# Editing a minibinder against peptidyl-prolyl cis-trans isomerase C

The target is peptidyl-prolyl cis-trans isomerase C.

Target sequence: MVPMLLGWHGDDSMAIRRAHASHILLRQKSDAVRILSEIQEAKKPLKVFEKAAKKHSKCPSGQRGGDLGWFHERQMAREFSAACFEQPLKEVDRFVKTEFGYHLIWVHERDE

Starting binder: EKEREEVREEVLFRGRMMLSGVRRYSTEIAKIIAELLEELIEAARRADSVEELRRIFREMQELMDVFIAELEAEQ

Backbone model:
């Protein structure tokens, strides 16, 4: 069943959106909390984000600073995609729990 | 050797993320796409080269393009 019946009220909910984002995948919530704080306090938060991705991420994308490239909102887990389209661009304001662990997400750009 | 295994792990992660997204839908098309993604994930586990892994990932991407097109056609 496509969820379009529940979202039929808004034309915006029918469009398949795209985002360019990076992420850091962590197994422990405590690591997500600590690293989120470090990024939020940094003078150069993207630099800190990318270094943390290379050092701590459990995803192979970590070696590229966490870069996942462009993806459609339906190509990722629900919670991950929701955050990609809710949070501010070029800022990490939360961590996100999925079945894969805890994600810190940096959204470079959206095509909505 | 090491490059191949890094590529394999990335393809497996991306494939499993795609599968997680598709499994939110219970339509017949979503079930078919999920099964095909599972087959591609298994193929990636067994692949012997970076070239084969990249081909498998391209197939995953093409499959997702079909899935997204089907969702848009129903809207």
């Amino acid at each position: 069943m496509v969820p379009m019946l529940l979202g039929w009220h808004g034309d915006d909910s029918m469009a398949i959106r795209r985002a360019h984002a990076s992420h850091i995948l962590l197994r422990q919530k405590s690591d997500a909390v600590r690293i989120l704080s470090e990024i939020q306090e940094a003078k150069k938060p993207l630099k800190v984000f990318e270094k943390a991705a290379k050092k701590h991420s459990k995803c192979p994308s970590g070696q590229r600073g966490g870069d996942l490239g462009w993806f459609h909102e339906r190509q990722m887990a629900r919670e991950f995609s929701a955050a990609c389209f809710e949070q501010p661009l070029k800022e990490v304001d939360r961590f996100v729990k999925t079945e894969f662990g805890y994600h810190l997400i940096w959204v470079h750009e959206r095509d909505e | 050797e090491k490059e191949r295994e890094e590529v394999r792990e990335e393809v497996l992660f991306r494939g499993r993320m795609m599968l997680s997204g598709v499994r939110r839908y219970s339509t017949e098309i979503a079930k078919i796409i999920a099964e095909l993604l599972e087959e591609l994930i298994e193929a990636a586990r067994r692949a012997d080269s970076v070239e084969e892994l990249r081909r498998i990932f391209r197939e995953m991407q093409e499959l997702m393009d079909v899935f997204i097109a089907e969702l848009e056609a129903e809207q």

All structures and outcomes here are computed predictions, not experimental measurements.

## G21S

Problem: What happens to binding when the binder carries G21S?

Solution: Predicted binding improves greatly. The starting design has no reliable pose, whereas this mutant docks with Ser21, in its first helix, hydrogen-bonded to the backbone of target Arg74. Serine supplies a hydroxyl that glycine lacks and may also steady the helix. The mutant becomes the template for further edits.

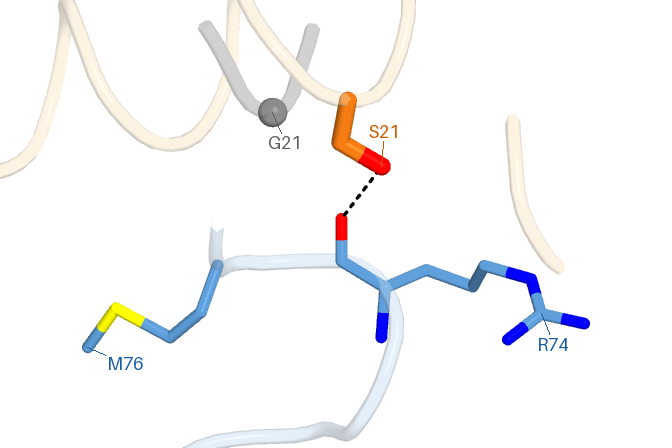
G21S near target Arg74 and Met76, with the old residue gray, the new one orange and the target blue. Only one of the repeated predictions is pictured each time, with dashes for its possible hydrogen bonds; the discussion ignores those that don't recur across predictions.

## F13Y

Problem: May I ask whether F13Y is bad news for binding?

Solution: Yes, the prediction is far worse. Binder Phe13, in the first helix, rests against target His23, Cys59 and Phe100, but with tyrosine no dependable pose emerges. The site may lack room or a partner for the added hydroxyl. Phe13 stays.

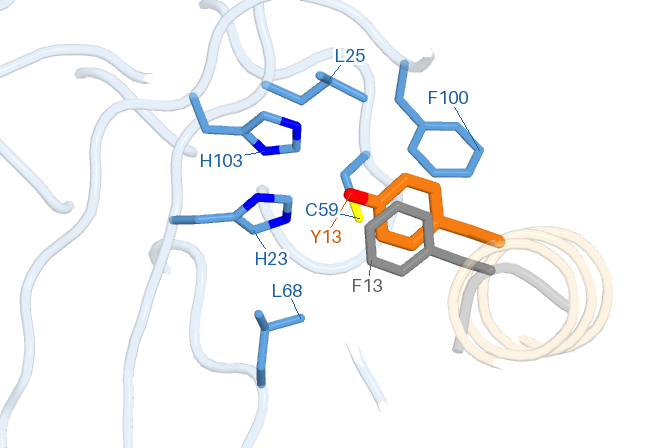
F13Y beside target His23, Cys59 and Phe100.

## F67Y

Problem: Frankly, is F67Y bad news for binding?

Solution: No, predicted binding rises. Both rings, on the binder's third helix, only graze target Arg74, so the contacts do not explain the gain. Tyr67 joins the template.

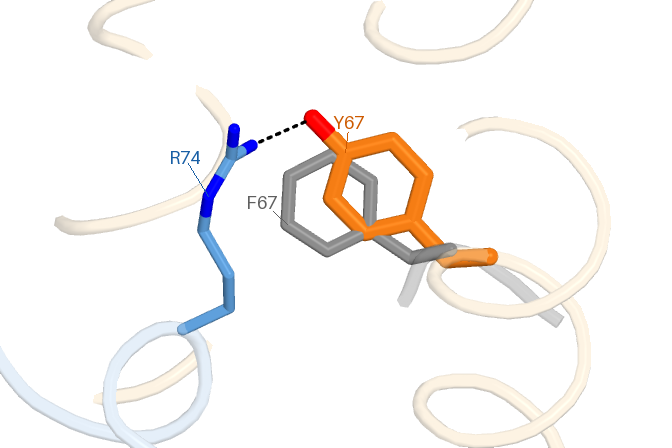
F67Y near target Arg74, with the old binder laid onto the new pose.

## R24P

Problem: Does R24P reduce the binder's affinity?

Solution: No, predicted affinity is about level. Binder Arg24, late in the first helix, leans on target Arg78 despite their shared positive charge, while proline makes no lasting contact. Lost packing and relieved repulsion may cancel. The template keeps Arg24.

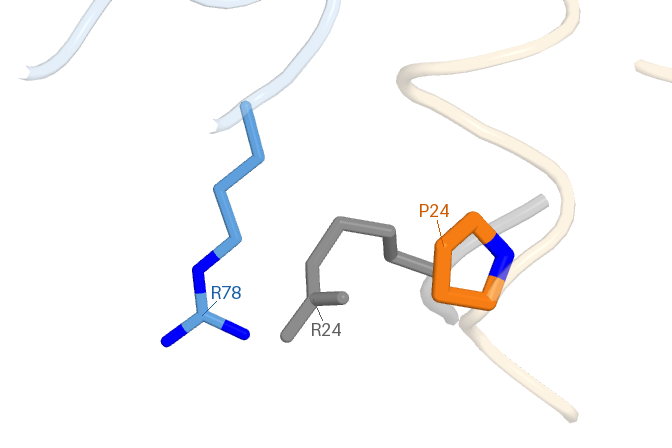
R24P beside target Arg78.

## M17I

Problem: What happens to binding with M17I?

Solution: Predicted binding deteriorates sharply. Binder Met17, in the first helix, nestles among target Met76, Ala77, Phe80 and Phe100, while the isoleucine mutant cannot be placed with confidence. This hydrophobic patch probably suits a long, flexible chain better than a branched one. Met17 stays.

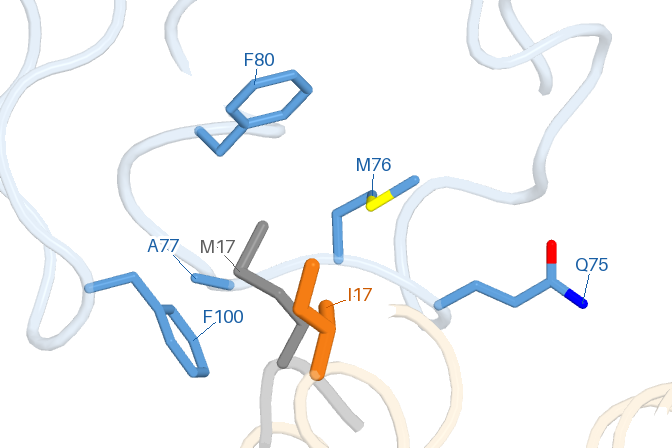
M17I among target Met76, Ala77, Phe80 and Phe100.

## Q75S

Problem: May I ask whether Q75S is bad news for binding?

Solution: No, the prediction hardly moves. Position 75 is the binder's last residue, and neither glutamine nor serine holds on to the target there. The template is unchanged.

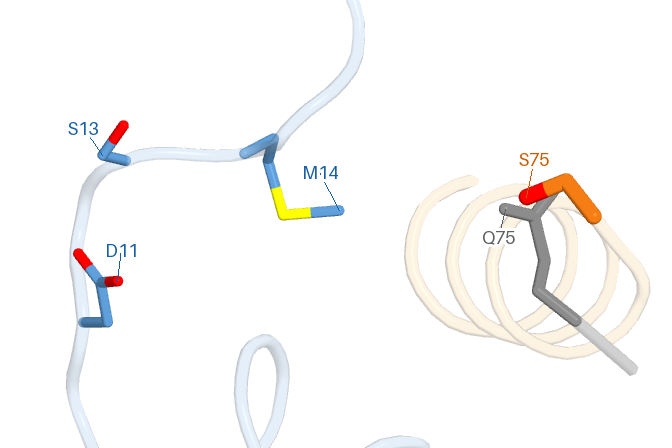
Q75S with target Asp11, Ser13 and Met14.

## M64K

Problem: Frankly, is M64K bad news for binding?

Solution: Yes, predicted binding suffers badly. Binder Met64, in the third helix, lies against target Arg74 and Gln75, and lysine leaves the pose uncertain. A positive charge beside Arg74 is probably unwelcome where a neutral chain fits. Met64 stays.

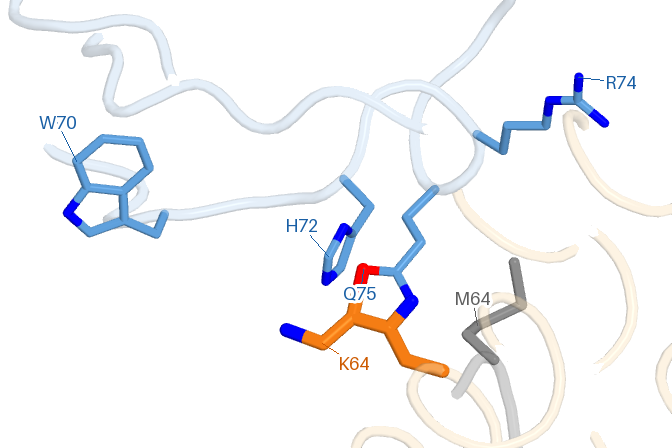
M64K beside target Arg74 and Gln75.

## E9D and E10D

Problem: Do E9D and E10D together reduce affinity?

Solution: Yes, predicted affinity falls steeply. In the binder's first helix, position 9 goes from brushing target Pro60 to packing against it. Position 10 keeps its salt bridge with target Arg64 but loses its own hold on Pro60. Aspartate's shorter reach and weaker taste for helices may matter, though neither edit can be blamed alone. Both glutamates stay.

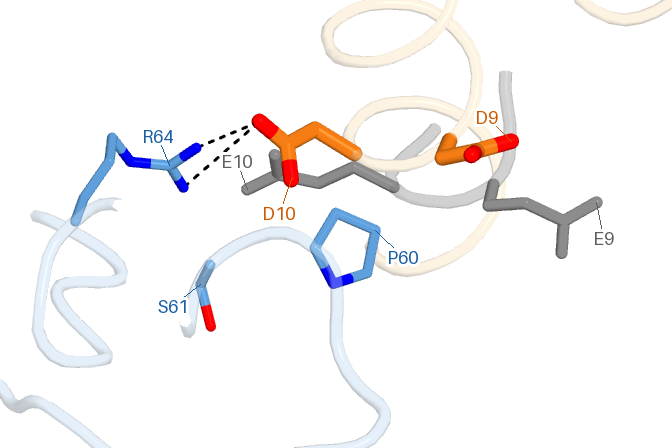
E9D and E10D near target Pro60, Ser61 and Arg64.

## F13Y and Q75L

Problem: What happens to binding when F13Y comes with Q75L?

Solution: Predicted binding deteriorates greatly. No trustworthy pose remains in place of the one that sets binder Phe13 against target His23, Cys59 and Phe100. Binder Gln75 has no stable contact to lose, and F13Y does similar harm alone, so tyrosine is the likely cause. Neither edit is kept.

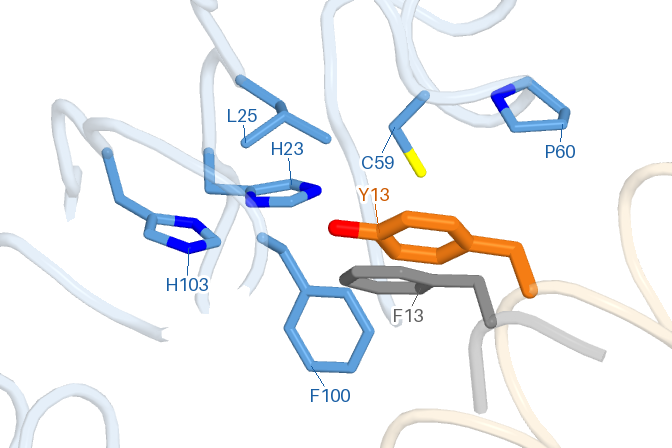
F13Y, from the double mutant, near target His23, Cys59 and Phe100.

## S21Q

Problem: May I ask whether S21Q is bad news for binding?

Solution: Yes, the prediction is much worse. Binder Ser21 hydrogen-bonds to the backbone of target Arg74, but glutamine, like the original glycine, yields no settled pose. The spot seems to need a polar group on a short side chain. Ser21 stays.

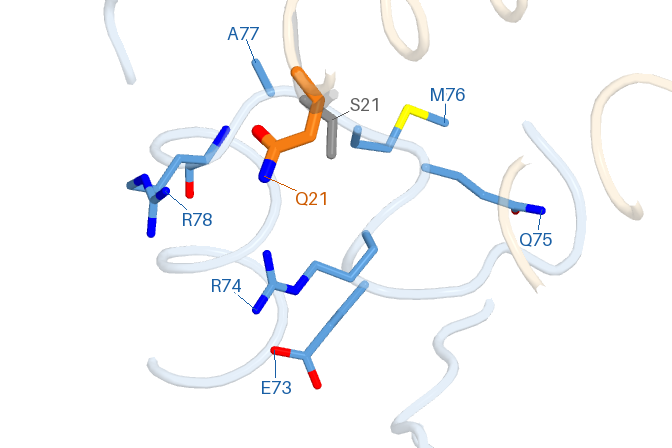
S21Q near target Arg74, Gln75 and Met76.

## E6N

Problem: Frankly, is E6N bad news for binding?

Solution: No, predicted binding rises. Glu6, early in the binder's first helix, skims target Pro60, and asparagine skims both Pro60 and Gln63. Such light contacts say little about why. Asn6 enters the template.

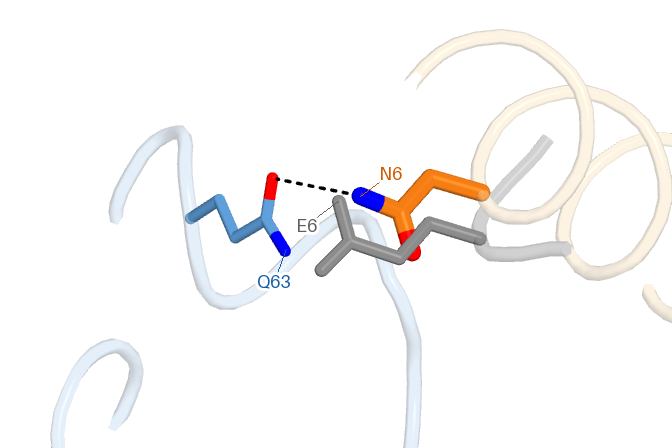
E6N near target Gln63.

## N6R

Problem: Does N6R reduce affinity?

Solution: No, predicted affinity stays much the same. The longer arginine trades light touches on target Pro60 and Gln63 for firmer packing on Gln63, and binder Ser20 gains contact with target Phe100. The added packing brings no evident benefit, so Asn6 stays.

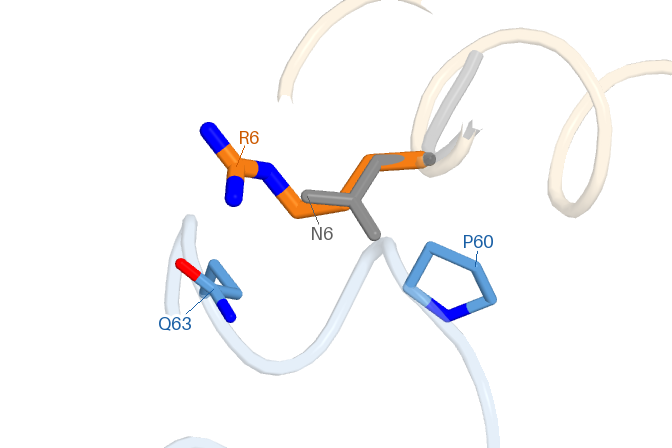
N6R beside target Pro60 and Gln63.

## M18Y

Problem: What happens to binding with M18Y?

Solution: Predicted binding drops a long way. Binder Met18, in the first helix, packs against target Gln75, and their backbones share a hydrogen bond. Tyrosine keeps only the packing, while binder Tyr25 and Met64 stop resting on target Arg74. The bulky ring may push this part of the interface apart. Met18 stays.

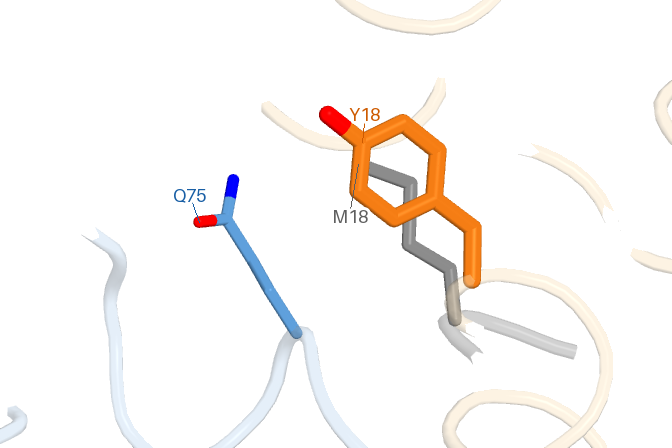
M18Y beside target Gln75.

## Q61N and I68V

Problem: May I ask whether Q61N with I68V is bad news for binding?

Solution: No, the prediction improves. Both edits shorten side chains on the binder's third helix. Asn61 hydrogen-bonds to target Gln75, which Gln61 only brushes. Val68 keeps isoleucine's contacts with target Ile16 and Arg74 and exchanges His72 for Met14, while binder Asp65 gains a hydrogen bond to His72. The helix may sit more snugly, but the credit cannot be divided. Both edits enter the template.

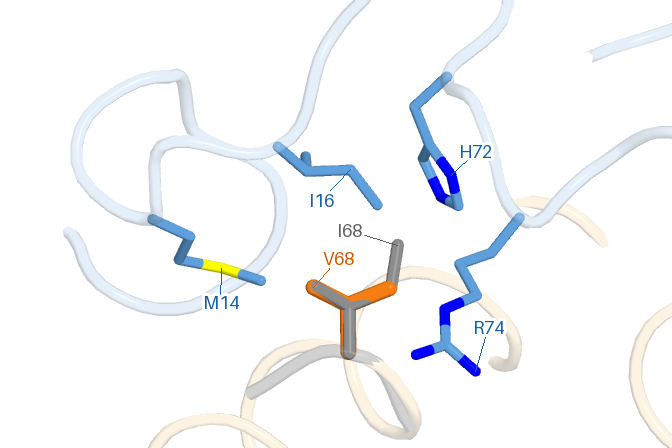
I68V among target Met14, Ile16, His72 and Arg74.

## M17L and R24Q

Problem: Frankly, are M17L and R24Q bad news for binding?

Solution: Yes, predicted binding suffers heavily. Binder Leu17 still touches target Met76 and Phe100 but gives up Ala77 and Phe80. Binder Gln24 removes the repulsion with target Arg78, hydrogen-bonds to that residue's backbone and to Glu79, and rests on Ala77.

Other contacts shift too. Binder Phe13 leaves target His23 for Leu25 and Pro60, binder Glu10 loses Pro60 and Ser61, and binder Ser21 gains a bond to the backbone of Met76. Given M17I, a poorer fit at position 17 is plausible, though the edits are not separated. Neither is kept.

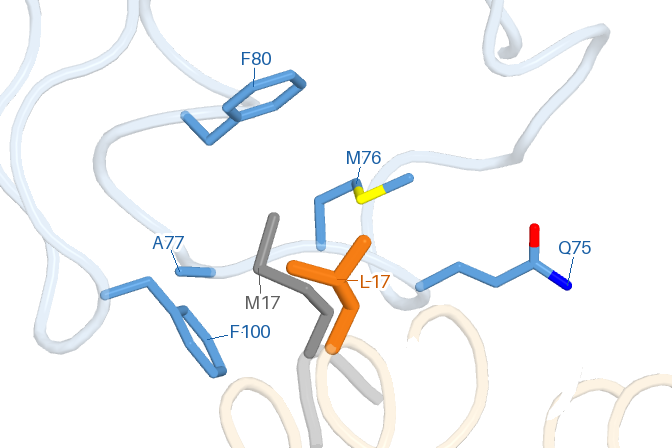
M17L among target Met76, Ala77, Phe80 and Phe100.

## F13Y

Problem: Does F13Y reduce affinity in the current template?

Solution: Yes, predicted affinity is again far lower. This time binder Tyr13 docks, keeping target His23, Cys59 and Phe100 and adding Leu25. However, binder Met17 and Ser20 lose target Ala77, and binder Met18 loses its backbone bond to Gln75. Accommodating the hydroxyl may displace the helix. Phe13 stays.

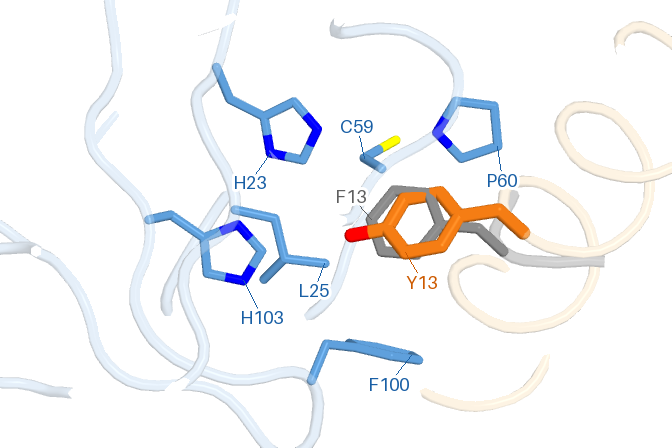
F13Y among target His23, Leu25, Cys59 and Phe100.

## What the target wants

The best design carries E6N, G21S, Q61N, F67Y and I68V. It has a confidently modelled interface and is predicted to bind far better than the start.

Final binder: EKERENVREEVLFRGRMMLSSVRRYSTEIAKIIAELLEELIEAARRADSVEELRRIFREMNELMDVYVAELEAEQ

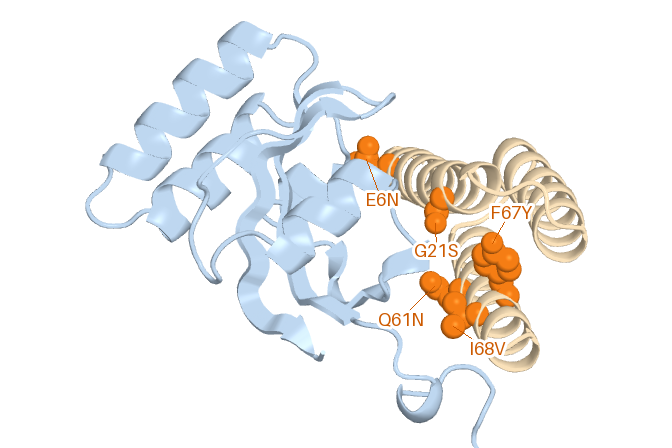
The final complex, with the target pale blue, the binder pale orange and side chains that differ from the start as orange spheres.

On the binder's first helix, the predictions favor Phe13 against target His23, Cys59 and Phe100, and flexible Met17 against Met76, Ala77, Phe80 and Phe100. They also favor Met18 beside target Gln75 and a small hydroxyl at position 21 for the backbone of Arg74. Binder Glu9 and Glu10 cover target Pro60, with Glu10 also pairing with Arg64.

On the third helix, they favor neutral Met64 against target Arg74 and Gln75, along with the shorter pair Asn61 and Val68. Tyr67 and Asn6 help for reasons the contacts leave unclear, and binder positions 24 and 75 tolerate at least some change.

The predictions argue against a hydroxyl at binder position 13, branching at 17, a bulky ring at 18, glycine or glutamine at 21, a positive charge at 64, and shortening both glutamates at 9 and 10.